An arginine on a loop of the target, an acyl-CoA thioesterase from an Actinomycetota bacterium, meets the starting minibinder through a salt bridge, backbone hydrogen bonds and aromatic packing all at once.

Target sequence: MVVVPVYRRFSDLDPLGHVNNVVYHDYLQEARVVQMNDIGSIVNAEFAQIVVKQEIHHIKPLSYSREPIMIEVSLTSLTRATYTLAYRVFDETGELVAEATSQLAVVDPSSGRPIRIPEVIAERLKGPA

Starting binder: GYVEFYSKRGRLLFRAPAEPEDPMEWYIDFLPSPPEEVEKLSDEEFDEAIAAAWDNAMRKLAQ

The two are predicted to dock like this:
């Protein structure tokens, strides 16, 4: 499990003063980048990760604060084809505001075709033994 | 019904619904949670299954 601080922007708010639901997808993406813990490897990698399915369950509205939200990211499933991440999103007071899941595949960037998950990616997802 | 995908040597790679509501269901629903037979595939056979599921889904989306 990795815990990632993510900062809200004022422009993330809807007219009711709450973070727009679509913006949560951006927060989850930021958390995934940090979870891989090597932005250079991700962008310069021989492999690309794509989201094939993502679900978000909104529990409480999230308002603006300069304090970061905290996103817990956990690996819940790993097969030879895809992996699944679970997220718990906490506001600045430590209250749970959302839960989510992402299912991702690995593609060859030159062809855009999915491949078996490379061992280097699988080991990073599992973390230290 | 179902459609079945086979390797060049006749081994069953996986089964999928013949008419899914979402063509990505062939990829999402079967590969991430494959049947026991799919789990027994060699890495090479698994690569064939990935390609078959993806190609089939892409063909449907292009219609």
């Amino acid at each position: 499990m990795v815990v990632v601080p993510v900062y809200r922007r004022f422009s993330d708010l809807d007219p009711l003063g709450h973070v727009n639901n679509v913006v949560y997808h951006d927060y989850l993406q930021e958390a995934r980048v940090v979870q891989m813990n090597d932005i250079g490897s991700i962008v310069n990698a021989e492999f690309a990760q794509i989201v094939v399915k993502q679900e978000i369950h909104h529990i409480k509205p999230l308002s603006y604060s300069r304090e970061p939200i905290m996103i817990e990211v956990s690996l819940t499933s790993l097969t030879r084809a895809t992996y699944t991440l679970a997220y718990r999103v906490f506001d600045e007071t430590g209250e749970l505001v959302a839960e989510a899941t992402s299912q991702l595949a690995v593609v060859d960037p030159s062809s855009g075709r999915p491949i078996r998950i490379p061992e280097v990616i699988a080991e990073r997802l599992k973390g230290p033994a | 019904g179902y459609v079945e995908f086979y390797s060049k040597r006749g081994r069953l790679l996986f089964r999928a619904p013949a008419e899914p509501e979402d063509p990505m269901e062939w990829y999402i629903d079967f590969l991430p949670s494959p049947p026991e037979e799919v789990e027994k595939l060699s890495d090479e056979e698994f690569d064939e299954a990935i390609a078959a599921a993806w190609d089939n889904a892409m063909r449907k989306l292009a219609q």

That residue is the target's Arg80. Its Arg113 and Arg116 add more positive charge, while its Val52, Ala81, Ala105 and Pro114 offer nonpolar surface. All structures and outcomes here are computed predictions, with no measurement to confirm which way binding moves. Each design is made from the running best and compared with it, and mutations carry forward only where noted.

Q: Binder Ser42, in a loop, grazes target Arg80. What does S42D do?

A: It is predicted to be neutral. The aspartate also only brushes Arg80, probably too loosely for its charge to matter.

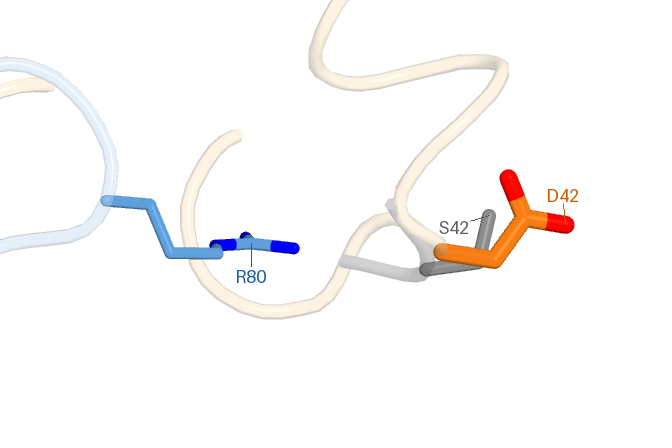
S42D near target Arg80, with the old side chain gray, the new one orange and target residues blue. In every panel, a dashed line is a polar contact in that particular model; the text counts only contacts that most of the models share.

Q: Ile28, in the binder's first helix, rests on Val52 in a target strand. How does I28V fare?

A: The mutation is predicted to be harmless, with no gain. Valine still reaches Val52, so the extra carbon seems dispensable.

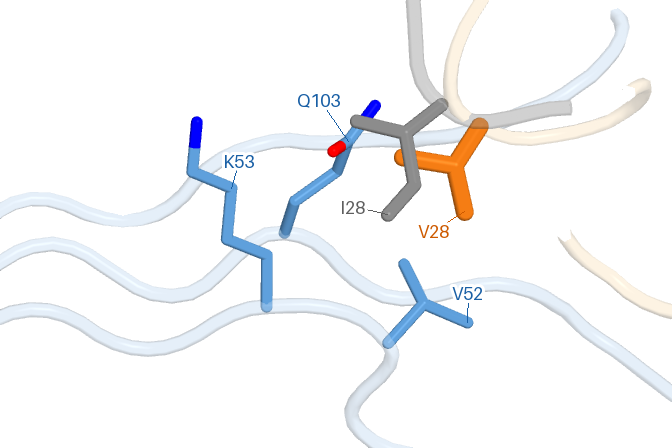
I28V with target Val52, Lys53 and Gln103.

Q: Glu39, in the binder's second helix, has a backbone hydrogen bond to target Arg80. Asp43, in the third, forms salt bridges with target Arg80 and Arg116. What about E39D with D43S?

A: The predicted effect is negative, and no reliable bound arrangement emerges. Losing the charge of Asp43 is a plausible cause, though the two mutations cannot be separated.

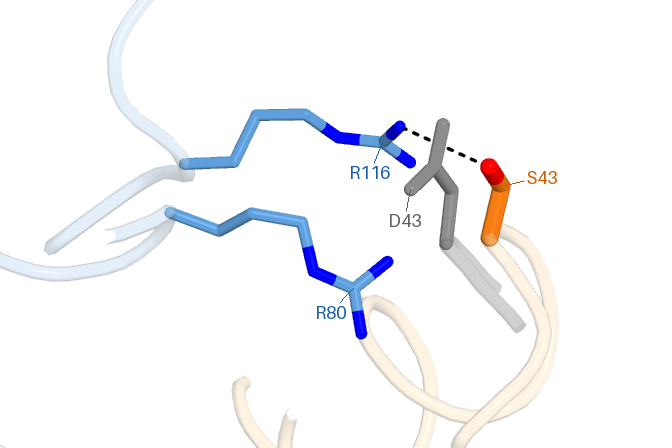
D43S with target Arg80 and Arg116.

Q: Binder Pro32, in the first helix, lies against target Thr82. What follows from P32N?

A: The design ties with the running best in silico. Asn32 skims target Val52 and Gln103, while binder Leu31 picks up Thr82, perhaps making an even trade.

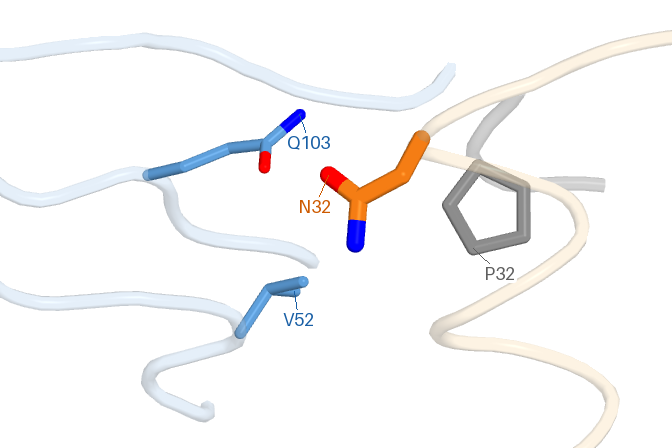
P32N with target Val52 and Gln103, the old binder overlaid on the new pose.

Q: Binder Val38, in the second helix, has only glancing contact with target Arg80. Does V38D matter?

A: It is predicted to be beneficial and joins the running best. Asp38 has no lasting contact with the target, so contacts do not explain the gain.

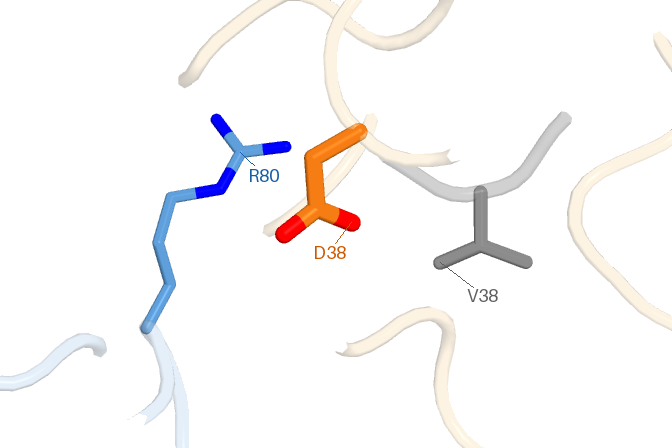
V38D near target Arg80, the old binder overlaid on the new pose.

Q: Binder Pro32 now has no consistent partner on the target. What happens with P32I?

A: This design underperforms in silico and cannot be placed on the target with confidence. Replacing proline's rigid ring may change the local backbone in a way this version of the binder accommodates poorly.

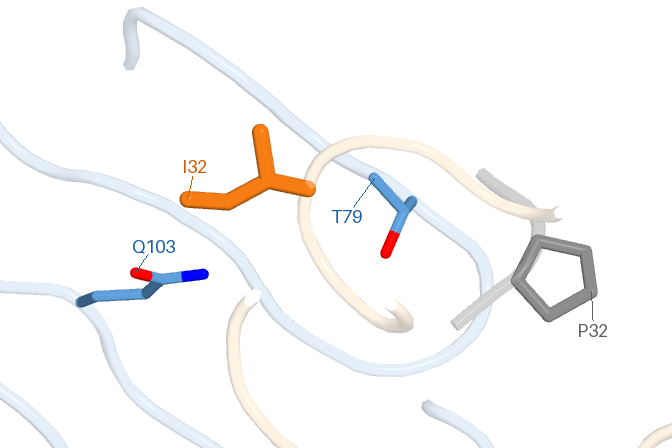
P32I with target Thr79 and Gln103, the variant overlaid on the earlier pose.

Q: Binder Asp43 pairs with target Arg80 and Arg116, while Asn56, in the same helix, has no regular target contact. How do D43N and N56H do together?

A: The pair is predicted to be neutral. Asn43 loses the salt bridges but hydrogen-bonds to Arg80 and lies against Arg116. That may suffice here, or His56, though also out of contact, may offset a loss.

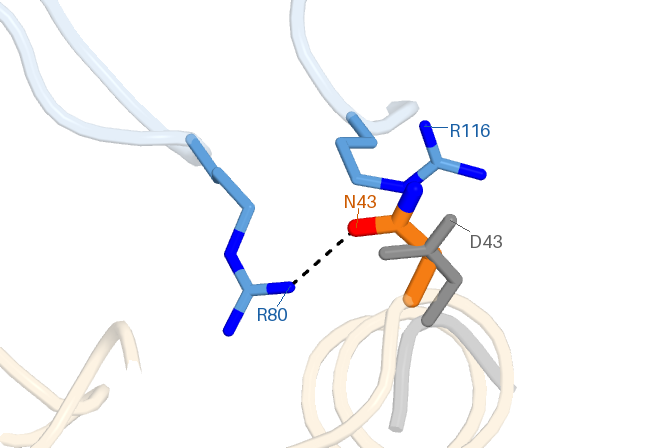
D43N with target Arg80 and Arg116.

Q: Besides its salt bridges, binder Asp43 has a backbone hydrogen bond to target Arg116. What does D43V do?

A: It is predicted to be strongly deleterious, leaving no dependable model of the complex. Valine's side chain offers neither charge nor hydrogen bonding, which likely leaves the target's arginines unsatisfied.

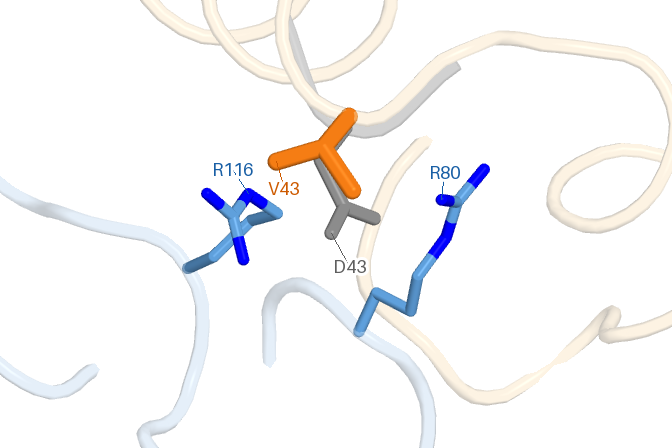
D43V with target Arg80 and Arg116, the variant overlaid on the earlier pose.

Q: In the binder's third helix, Phe46 sits against target Arg80, Ala81 and Arg116, and Trp54 against target Pro114. What comes of F46W with W54Y?

A: The design is inferior by the score, and its placement is uncertain. Trp46 may be crowded, or Tyr54 may cover the proline less well; either could be responsible.

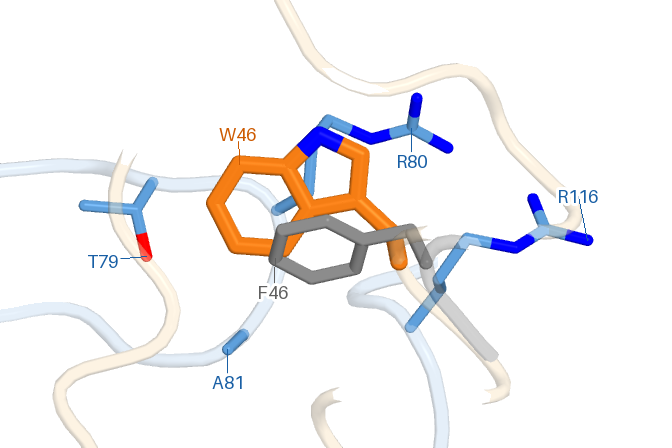
F46W with target Thr79, Arg80, Ala81 and Arg116.

Q: Binder Lys40, in the second helix, makes no persistent target contact. How about K40G?

A: The mutation is predicted to be harmful, with no clear binding mode. Glycine is a poor helix former, so it may loosen the segment that meets target Arg80.

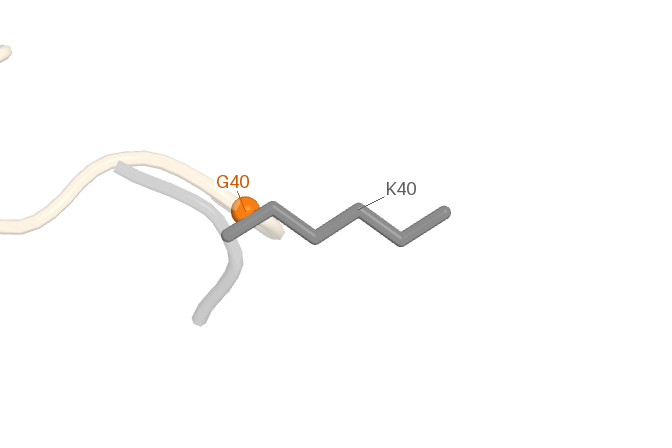
K40G, with no target residue close enough to draw.

Q: Binder Asp43 bridges target Arg80 and Arg116, and Ile50, further along that helix, contacts target Ala81, Pro114 and Arg116. What if D43V comes with I50W?

A: The predicted effect is strongly negative, and the complex is poorly defined. D43V alone already costs a great deal, so this says little about tryptophan.

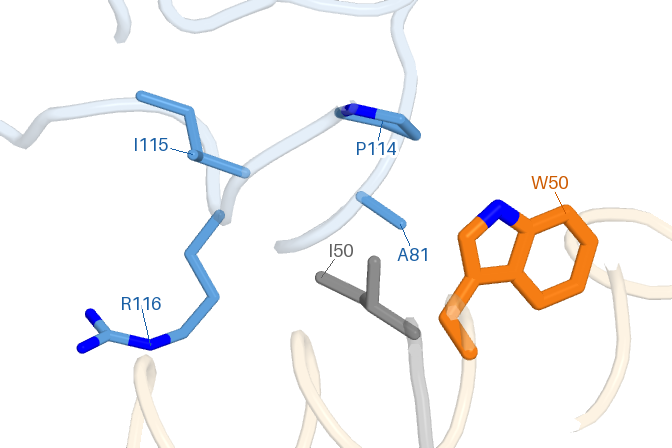
I50W with target Ala81, Pro114, Ile115 and Arg116, the variant overlaid on the earlier pose.

Q: Tyr27, in the binder's first helix, nestles against target Thr82, Ala105 and Pro114. What does removing its hydroxyl with Y27F do?

A: The design outperforms the running best in silico and replaces it. Phe27 keeps the same partners, suggesting that this largely nonpolar patch prefers a ring with no polar group to bury.

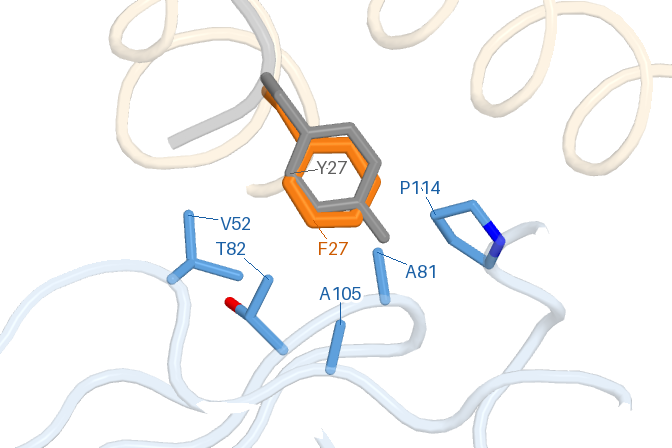
Y27F with target Thr82, Ala105, Pro114 and their neighbours.

Q: Binder Asp43 retains its arginine partners, and binder Ile50 now touches target Ala81, Pro114, Ile115 and Arg116. How does D43W with I50Q fare?

A: It is far inferior by the score, with no trustworthy bound structure. One mutation trades charge for bulk and the other puts an amide on nonpolar surface, so both could contribute.

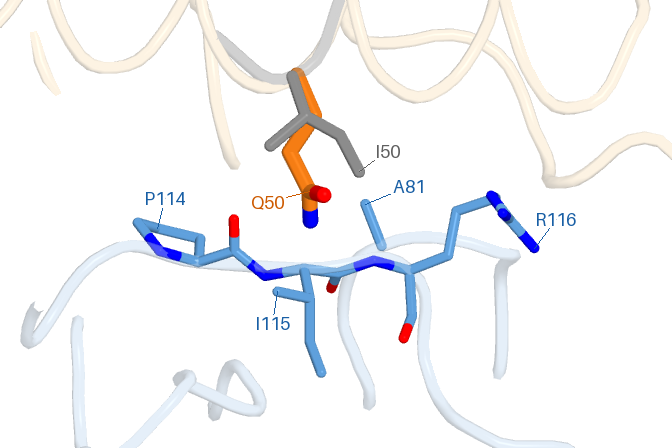
I50Q with target Ala81, Pro114, Ile115 and Arg116, the variant overlaid on the earlier pose.

Q: With binder Asp43 still bridging target Arg80 and Arg116, what does D43N do alone?

A: It is predicted to be deleterious. Asn43 again hydrogen-bonds to Arg80 and rests on Arg116, but the binder shifts. Its Asp38 gains a backbone hydrogen bond to Arg80, while its Ile28 and Asp47 lose their packing against target Lys53 and Arg116, respectively. The charge appears useful here; the earlier neutral design had Tyr27 and His56, and either might account for the difference.

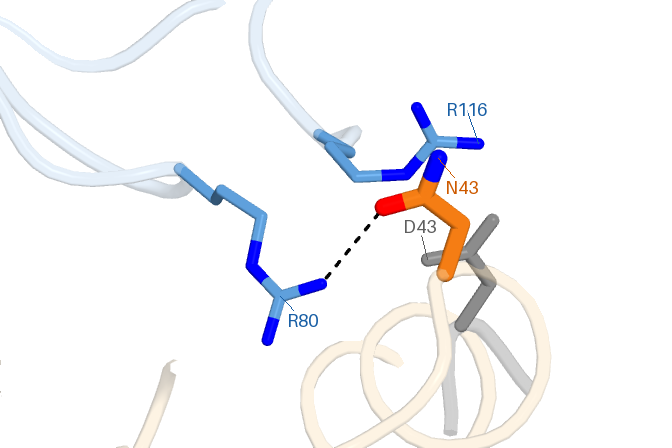
D43N beside target Arg80 and Arg116.

Q: Binder Phe27 spans target Thr82, Ala105 and Pro114. What is the effect of F27L?

A: The design underperforms in silico. Leu27 keeps only Pro114, and binder Ile28 and Asp47 again lose packing against target Lys53 and Arg116. Leucine probably lacks the ring's reach.

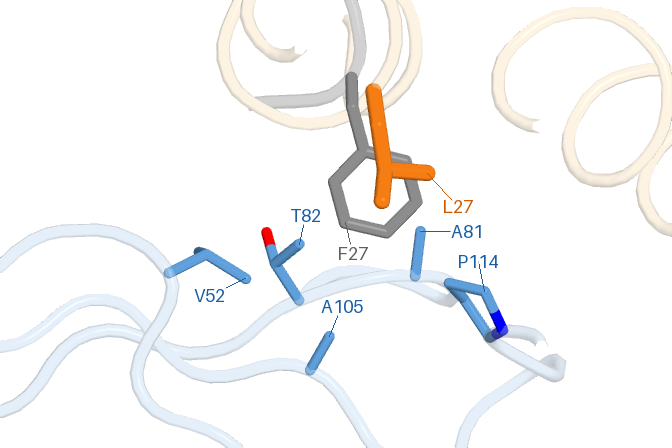
F27L with target Thr82, Ala105, Pro114 and their neighbours.

Q: Binder Pro32 now just brushes target Thr79. What does P32I do in this setting?

A: This time it is predicted to be helpful, and it is carried forward. Ile32 settles against target Lys53 and Gln103. Target Arg113 gains a backbone hydrogen bond with binder Ala51 and packing from binder Trp54. In exchange, binder Phe27 leaves Thr82 and Ala105, and binder Ile28 leaves Lys53. Only Y27F separates this design from the earlier P32I, so the missing hydroxyl may permit a seating in which isoleucine reaches the target's strands.

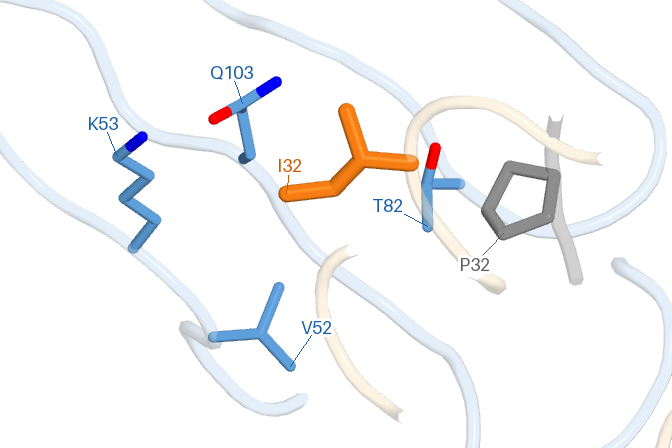
P32I with target Val52, Lys53, Thr82 and Gln103, the old binder overlaid on the new pose.

Q: Leu41, in a binder loop, has a backbone hydrogen bond to target Arg80, and binder Ile50 leans on target Pro114 and Arg116. What about L41R with I50D?

A: The pair is predicted to be very harmful, and no convincing complex appears. Arg41 may repel Arg80, and Asp50 may bury a charge against Pro114, but neither is tested alone.

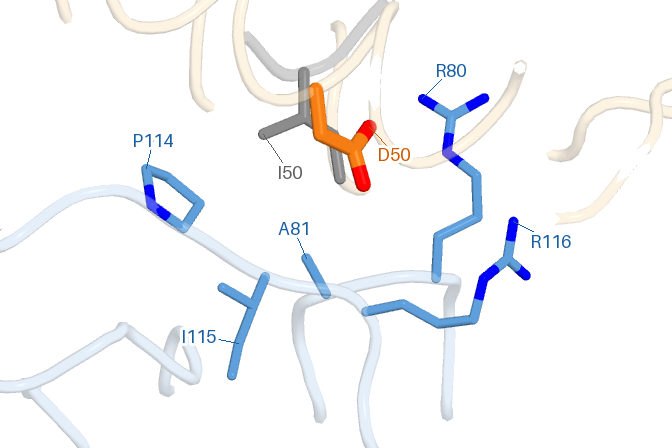
I50D with target Arg80, Ala81, Pro114, Ile115 and Arg116.

Q: Binder Asp43 continues to pair with target Arg80 and Arg116. How does D43Y turn out?

A: It underperforms by a wide margin in silico, leaving the binder's position unresolved. A large, uncharged ring presumably cannot stand in for a compact carboxylate.

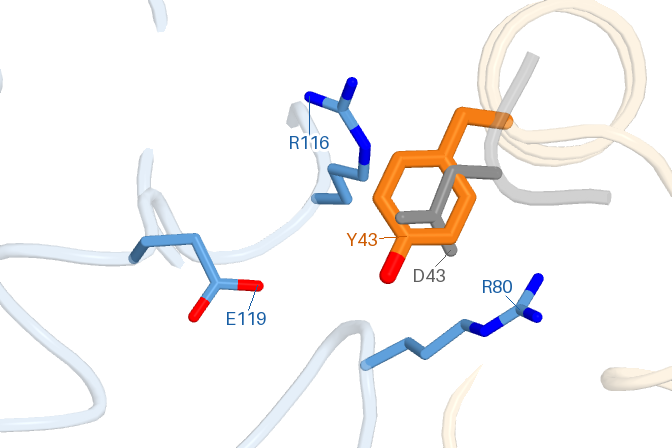
D43Y with target Arg80, Arg116 and Glu119.

Q: Binder Asp38 now has a backbone hydrogen bond to target Arg80, while binder Asn56 still lacks a stable target partner. What do D38V and N56H do together?

A: The design is superior by the score and becomes the running best. Val38 only grazes Arg80, binder Glu39 takes over the backbone hydrogen bond, and His56 makes no sustained target contact. These contacts do not explain the gain, and neither mutation can be credited alone.

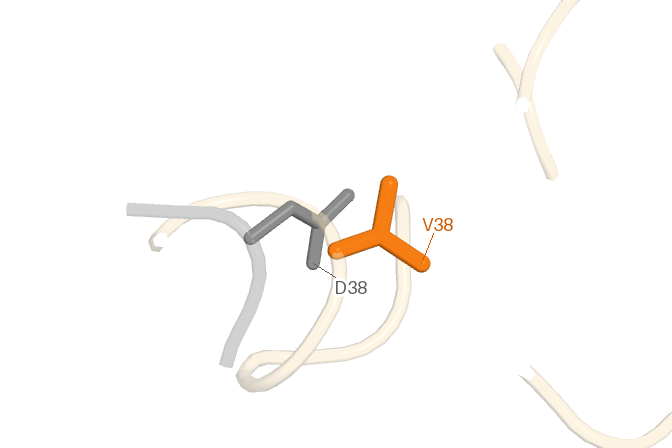
D38V, with no target residue close enough to draw.

That design is the best overall, and far superior to the start by the score. It carries Y27F, P32I and N56H, with position 38 back at valine, and its interface is predicted with confidence.

Final binder: GYVEFYSKRGRLLFRAPAEPEDPMEWFIDFLISPPEEVEKLSDEEFDEAIAAAWDHAMRKLAQ

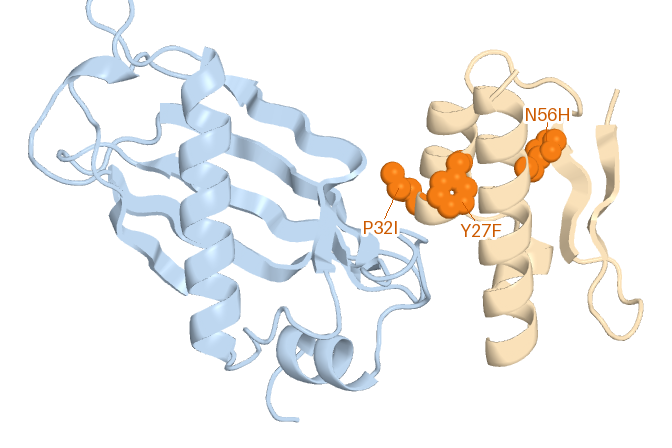
The final complex, target pale blue and binder pale orange, with side chains that differ from the start as orange spheres.

For this target, the predictions favor acidic side chains facing the arginines and nonpolar ones on the neighbouring surface. The clearest preference is for binder Asp43, which bridges target Arg80 and Arg116. Asparagine there is at best neutral, and valine or tyrosine is very costly. Binder Asp47 and Asp55 add modelled salt bridges to target Arg116 and Arg113, though neither is varied.

In the binder's first helix, the predictions favor phenylalanine over tyrosine or leucine at 27, against target Pro114, and accept isoleucine or valine at 28, against target Val52. Isoleucine at 32 reaches target Val52, Lys53 and Gln103, but helps only once Phe27 is present.

On weaker evidence from paired mutations, the predictions also favor keeping binder Leu41, Phe46, Ile50 and Trp54 against the target's loops. They argue against glycine at binder position 40, perhaps against polar residues at 50, and most firmly against nonpolar or bulky replacements for Asp43.